Engineer: An aspartate on a target helix stands out, forming the only salt bridge in the starting interface. The target is a bacterial YCII-related domain-containing protein, and its partner is a 63-residue minibinder.

Target sequence: MAKAIKVSDLYSQPPGEFYLLYNLTMIIVLDRKITPEEFENAKEVYPDYIKTVVDTEKSVMAVGGEFHIDCEEALISQGSKLENLYGGGYRVSTKEVEYIAMSNFKPVLNKITYEVMDHEIRKKIYSLTKEYLEI

Starting binder: PSREEQLLEAVREFVQSFDEAGKEITMDDFAKFLAKYGITREEIGFLAQNDPAFNGLVMFFMR

Here is the predicted structure of the unmutated complex.
Amino acid sequence: MAKAIKVSDLYSQPPGEFYLLYNLTMIIVLDRKITPEEFENAKEVYPDYIKTVVDTEKSVMAVGGEFHIDCEEALISQGSKLENLYGGGYRVSTKEVEYIAMSNFKPVLNKITYEVMDHEIRKKIYSLTKEYLEI
Amino acid sequence: PSREEQLLEAVREFVQSFDEAGKEITMDDFAKFLAKYGITREEIGFLAQNDPAFNGLVMFFMR
């Protein structure tokens, strides 16, 4: 799928004010299934999406917020190591797990893709996301 | 020049190089640009507020 944009199309993107009005959400750190109230506080209005960052070592996740790096910071502040953090998302309407975030690009750690490619890590992300977010 | 002025110039040069080449900007290109200059979360906000093309990059790639 195309992950590219023409320079001319940069100017037709919605302004950041629009995004904040509709998608300002809370960051919630989970080591158990999310409550319905927490779910609504983490969910973006458009497109029915929850940002996720998973700590595969501690089996915890941070959800919501403005950027994936904010979720990473929340987990690091609670003792997570950057090397164990993987960004993705949860599509609420389809219940699909996503494995892509710009924050996954960490060249200092030799992580040079934004999609998580390791099968065992994807499996862990999937199981935690379904266990904690599917309600 | 201040760090902020240097970053604004770097953004303009980055975007212009793709425009002059007739090339699209990829997620990989944008991520490498951010990493090259060590651009922080706070600086992303500053650049988006002060450069419409950078706002477009954020809205297209970072949502």

Analyst: The structures and binding effects we discuss are all computed, not measured. We compare each mutant with the reference, meaning the best design so far.

Engineer: What does E24H+L57I do?

Analyst: It is predicted to impair binding. In the reference, binder loop residue Glu24 lies against target Ala4, Ile5 and Lys6, while Leu57 in binder helix 4 meets target Leu10. The mutant has no reliable pose, so its contacts are unknown.

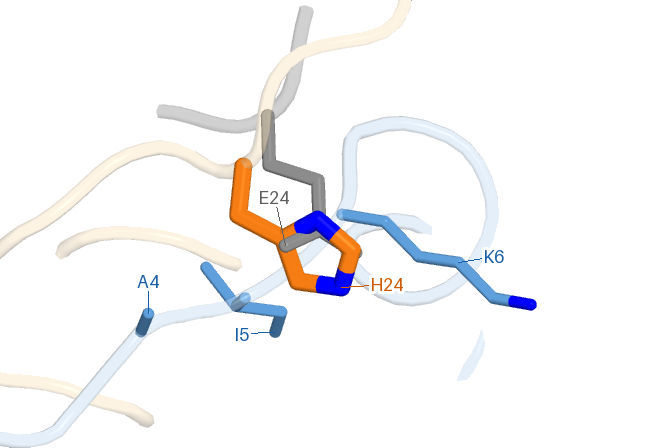
E24H beside target Ala4, Ile5 and Lys6, with the old side chain gray, the new one orange and target residues blue. Here and below, any dashes link polar atoms that lie close in one sampled model; some don't hold up in repeat predictions, and the text doesn't count them.

Engineer: And M27Y+M59R, in helices 2 and 4?

Analyst: That pair is predicted to diminish binding. Binder Met27 touches target Met102 and Tyr114, and binder Met59 touches target Gly16 and Tyr19. A rigid ring or a charge may fit less easily than flexible methionine, but the mutant cannot be placed confidently.

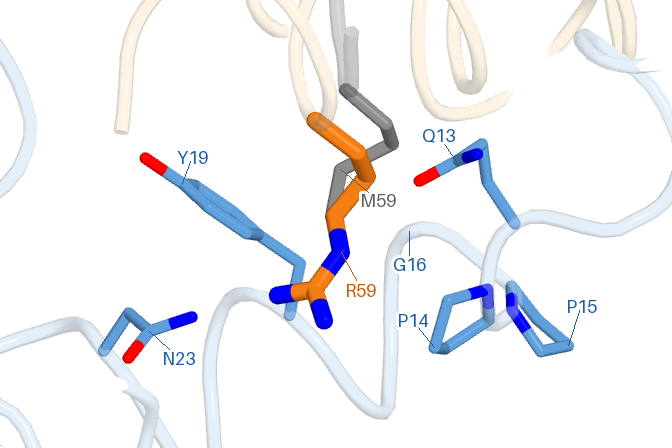
M59R near target Gly16 and Tyr19.

Engineer: How about P52A+F60H, both in helix 4?

Analyst: This is predicted to improve binding and becomes the reference. Binder Ala52 keeps proline's contact with target Tyr11. Binder Phe60 rests on target Lys3, Ala4, Ile5 and Gln13, whereas histidine touches target Ala2 and Ile5 and hydrogen-bonds to the Lys3 backbone. A polar ring may suit that exposed backbone, though neither change is tested alone.

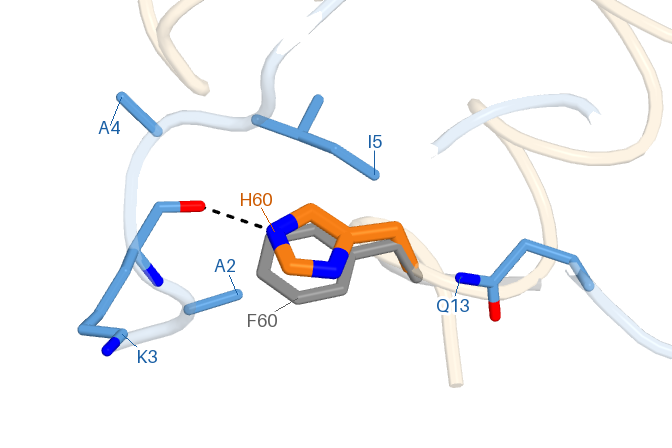
F60H among target Ala2, Lys3, Ala4, Ile5 and Gln13.

Engineer: What comes of V15W+R63H?

Analyst: It is predicted to impair binding severely. Val15 in binder helix 1 meets target Val7 and Leu10. The binder's terminal Arg63 forms a salt bridge with target Glu66 and a hydrogen bond with target Tyr46. Tryptophan may crowd its neighbors and histidine may lose the charge pairing, but no dependable pose shows either.

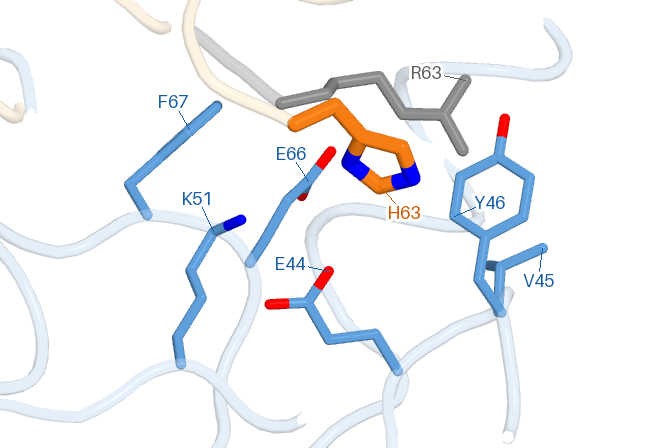
R63H near target Tyr46, Glu66 and Phe67.

Engineer: Where does E24A+D28S land?

Analyst: Below the reference: it is predicted to diminish binding. Binder Ala24 keeps glutamate's neighbors, but Ser28 in binder helix 2 only touches target Tyr114, where aspartate makes a hydrogen bond. Binder Ile25 also loses target Val7. Either loss could contribute.

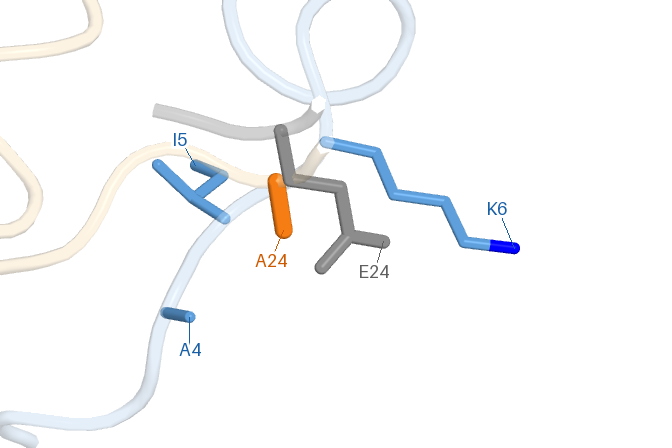
E24A alongside target Ala4, Ile5 and Lys6.

Engineer: What about R41H+I44S in helix 3?

Analyst: These are predicted to diminish binding greatly, leaving no trustworthy pose. Binder Arg41 pairs with that distinctive target aspartate, Asp70, and binder Ile44 rests on target Phe18. Histidine is shorter and mostly neutral, and serine offers little nonpolar surface, so both interactions may suffer.

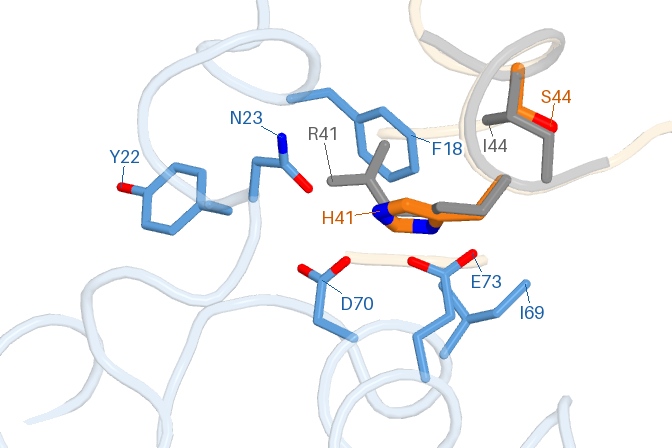
R41H+I44S laid onto the earlier pose, near target Phe18, Ile69 and Asp70.

Engineer: And F30N+R63V?

Analyst: The pair is predicted to impair binding sharply. Phe30 in binder helix 2 contacts target Met102, a nonpolar partner probably ill suited to asparagine. Valine cannot replace binder Arg63's salt bridge to target Glu66. The mutant's placement is uncertain, so the blame stays unassigned.

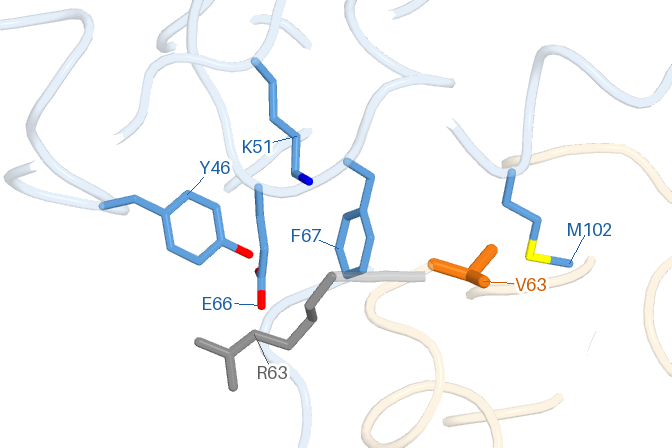
R63V overlaid on the earlier pose, with target Tyr46, Glu66 and Phe67.

Engineer: How does E24Y+F61M fare?

Analyst: It is predicted to diminish binding markedly. Binder Glu24 and Phe61, the latter in helix 4, both touch target Ile5. Changing them together may disturb the hold on the target's N-terminal segment, although no convincing pose emerges.

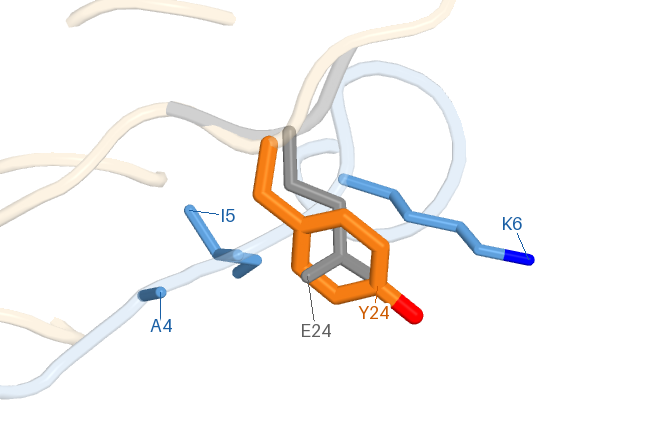
E24Y next to target Ala4, Ile5 and Lys6.

Engineer: What happens with D28E+N55T?

Analyst: This mutant is predicted to impair binding greatly. Asn55 in binder helix 4 hydrogen-bonds to the backbone of target Pro14, while threonine finds no lasting contact. Binder Glu28 has a backbone hydrogen bond with target Tyr114, but binder Ala31 loses target Phe105 and Tyr114. Both helices may sit less snugly.

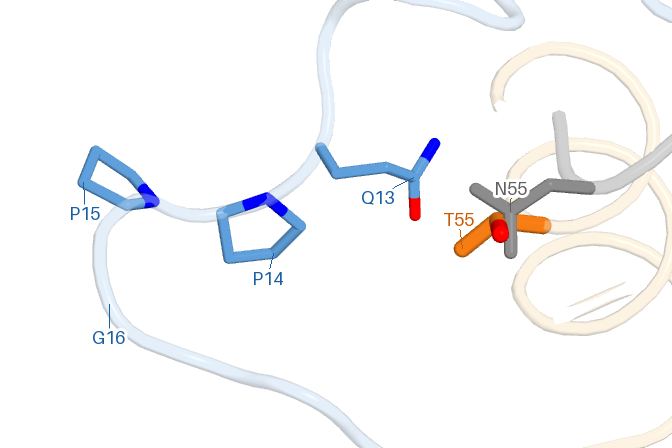
N55T near target Gln13, Pro14, Pro15 and Gly16.

Engineer: And M27Q+L57M?

Analyst: Together they are predicted to boost binding, and both carry forward. Binder Gln27 keeps methionine's contacts with target Met102 and Tyr114, gives up target Met1, and adds backbone hydrogen bonds with target Lys3 and Tyr114. Binder Met57 meets target Leu10, as leucine does. The added bonds may reflect better seating of helix 2, but either change could be responsible.

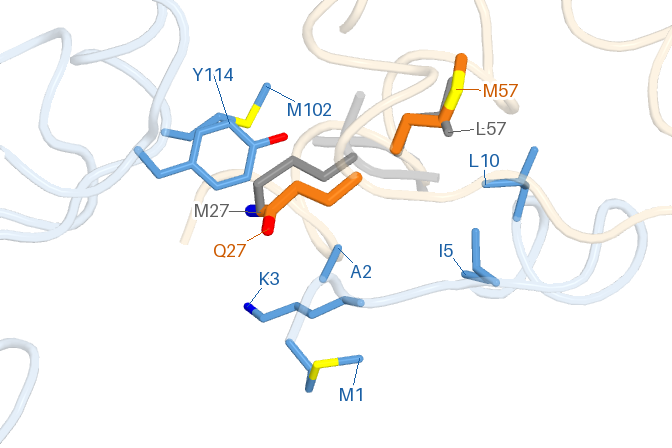
M27Q+L57M with target Lys3, Leu10, Met102 and Tyr114.

Engineer: What does A35T+F61N give?

Analyst: It is predicted to diminish binding severely, with no settled pose. Ala35 in binder helix 2 touches target Pro107, and binder Phe61 lies against target Lys3, Ala4 and Ile5. Threonine may crowd the first site, or asparagine may be too polar for the second.

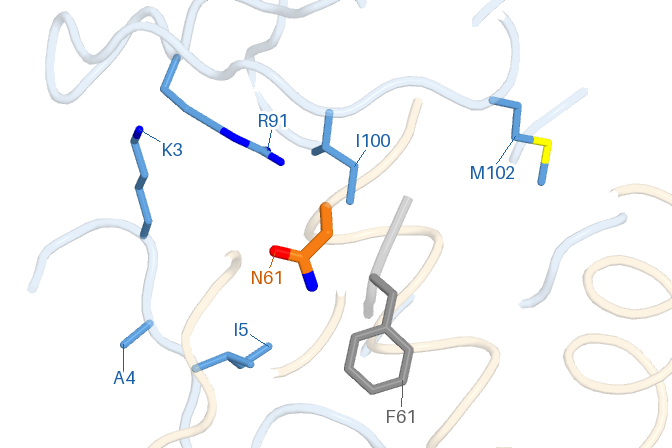
F61N among target Lys3, Ala4, Ile5 and Met102.

Engineer: How about D28T+V58F?

Analyst: Those changes are predicted to impair binding heavily. Binder Asp28 hydrogen-bonds to target Tyr114, and Val58 in binder helix 4 nestles against target Phe18 and Phe67. Another ring may not fit there, and threonine may lose the bonding, but the new contacts are unresolved.

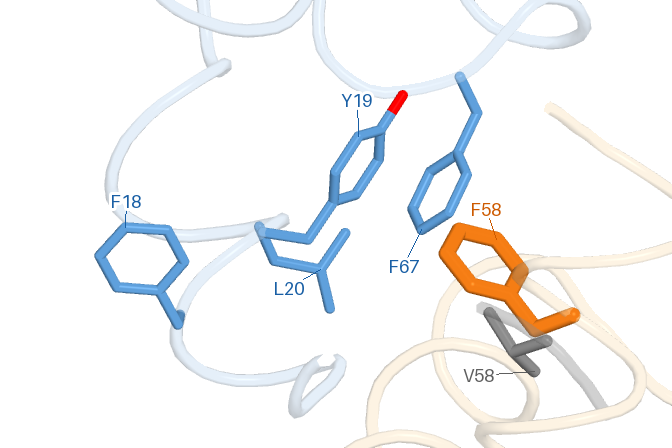
V58F beside target Phe18, Tyr19 and Phe67.

Engineer: And A31G+A48S, in helices 2 and 3?

Analyst: They are predicted to diminish binding greatly. Binder Ala31 meets target Met102, Phe105 and Tyr114, while binder Ala48 meets target Phe18. Glycine removes a methyl group and tends to loosen helices, and serine adds polarity. Without a reliable pose, both explanations are tentative.

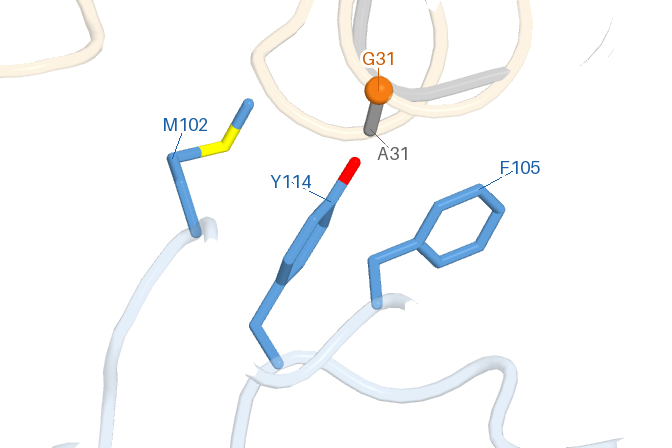
A31G facing target Met102, Phe105 and Tyr114.

Engineer: What follows from K23E+M62F?

Analyst: It is predicted to impair binding sharply, and its placement is unclear. Binder loop residue Lys23 only grazes target Val7, whereas Met62 in binder helix 4 fits among target Phe67, Ile69 and Met102. That cluster may need a flexible chain, though the charge reversal could also matter.

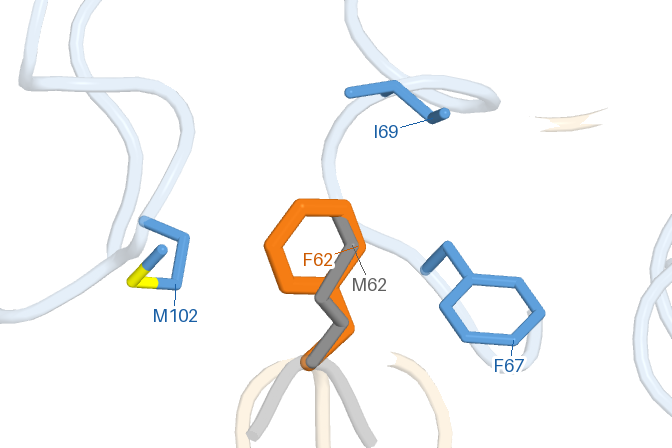
M62F amid target Phe67, Ile69 and Met102.

Engineer: And D28E+A53P?

Analyst: This combination is predicted to diminish binding steeply. Binder Glu28 merely brushes target Tyr114, losing aspartate's hydrogen bonds, and binder Ile44 loses target Ile69. Pro53 in binder helix 4 retains alanine's contacts with target Leu10 and Tyr11. The longer acid may fit poorly, although proline could also strain the backbone.

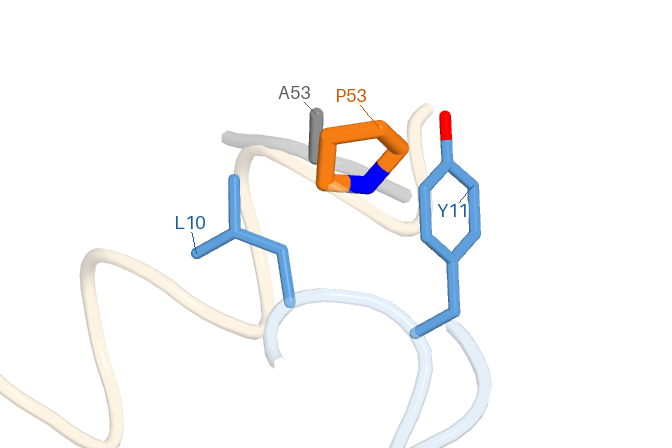
A53P against target Leu10 and Tyr11.

Engineer: How does E24D+K32A compare?

Analyst: It is predicted to impair binding greatly. The shorter binder Asp24 keeps target Ile5 and Lys6 but loses target Ala4. In binder helix 2, alanine gives up Lys32's contact with target Phe105. Reach may matter at both positions, since long charged side chains also supply packing surface.

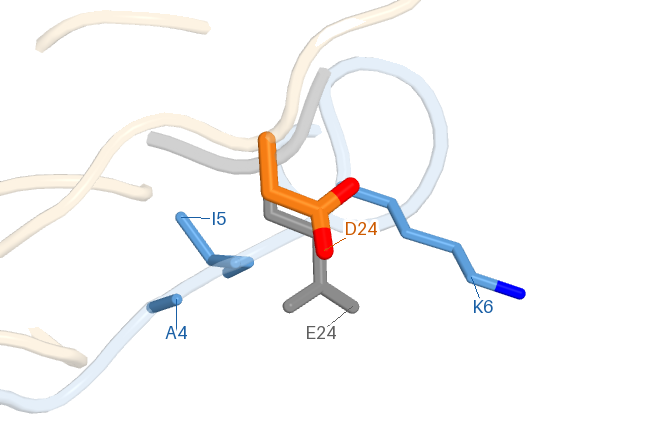
E24D by target Ala4, Ile5 and Lys6.

Engineer: What about E24P+R41F?

Analyst: The pair is predicted to diminish binding severely, and no credible pose results. Proline may distort the binder loop that follows target Ala4 through Lys6. Phenylalanine cannot reproduce binder Arg41's salt bridge to target Asp70.

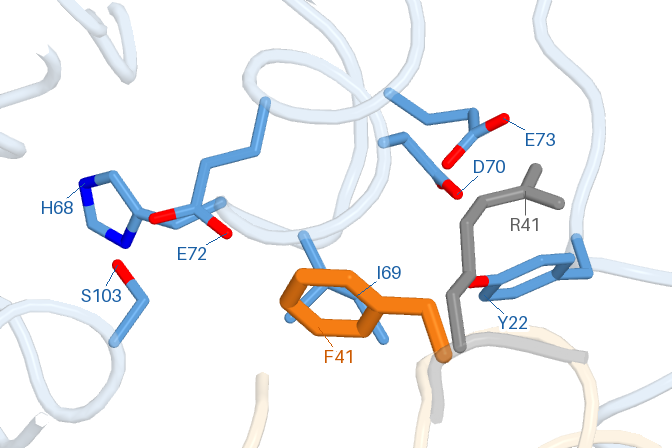
R41F superimposed on the earlier pose, near target Ile69, Asp70 and Glu73.

Engineer: And Q6E+F61L?

Analyst: This mutant is predicted to improve binding and becomes the reference. Position 6 in binder helix 1 has no steady target contact before or after. Binder Leu61 keeps phenylalanine's contacts with target Lys3, Ala4 and Ile5. Elsewhere, binder Arg41 gains hydrogen bonds to target Tyr19 and the target's Leu21 backbone, while binder Ile44 loses some packing. The binder may settle differently, but contacts at the changed positions don't explain the gain.

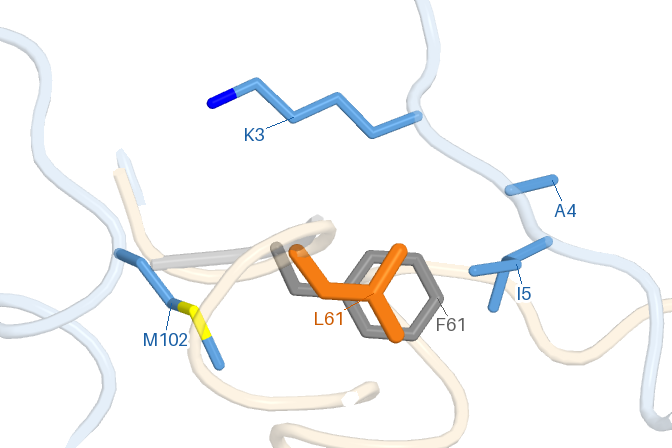
F61L with target Lys3, Ala4, Ile5 and Met102.

Engineer: What does E42W+A52H do?

Analyst: It is predicted to impair binding greatly. In binder helix 3, Glu42 skims target Leu21, whereas tryptophan hydrogen-bonds to target Tyr22. Binder His52 still touches target Tyr11, and binder Lys32 loses target Phe105. These shifts don't readily explain so large a drop.

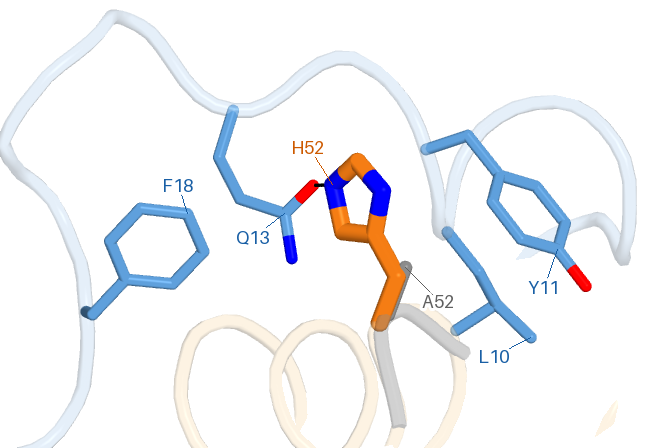
A52H near target Leu10, Tyr11, Gln13 and Phe18.

Engineer: Which design comes out best overall?

Analyst: The one carrying Q6E+M27Q+P52A+L57M+F60H+F61L. Together these are predicted to boost binding greatly over the start, with a confidently modelled interface.

Final binder: PSREEELLEAVREFVQSFDEAGKEITQDDFAKFLAKYGITREEIGFLAQNDAAFNGMVMHLMR

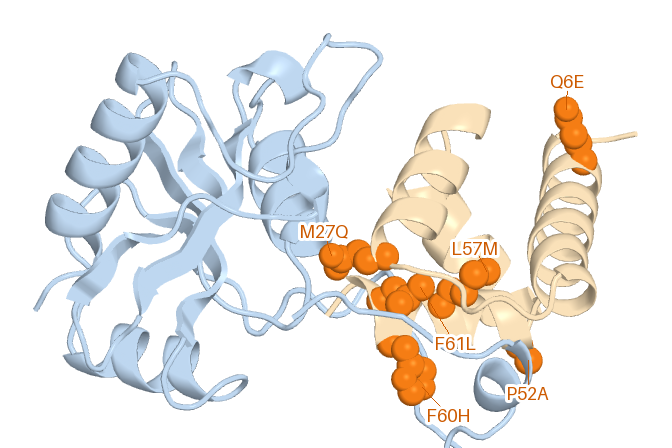
The whole final complex, with the target pale blue, the binder pale orange and side chains that differ from the start as orange spheres.

Engineer: So what does this target want from a binder?

Analyst: The predictions favor closely fitted nonpolar surfaces with specific polar anchors, though paired changes leave individual preferences inferred. Binder Val15 and Met57 cover target Leu10. Binder Phe30, Ala31, Val58 and Met62 cover the patch formed by target Phe67, Ile69, Met102 and Phe105. Along the target's N-terminal segment, binder Ile25 and Gln27 make backbone hydrogen bonds, supported by the binder's long Glu24, polar His60 and aliphatic Leu61.

The favored anchors are binder Arg41 and Arg63, pairing with target Asp70 and Glu66 respectively, the short binder Asp28 bonding to target Tyr114, and binder Asn55 bonding to target loop backbone. The predictions argue against replacing those anchors or Glu24, putting aromatic rings at binder positions 15, 58 or 62, or placing asparagine at binder positions 30 or 61.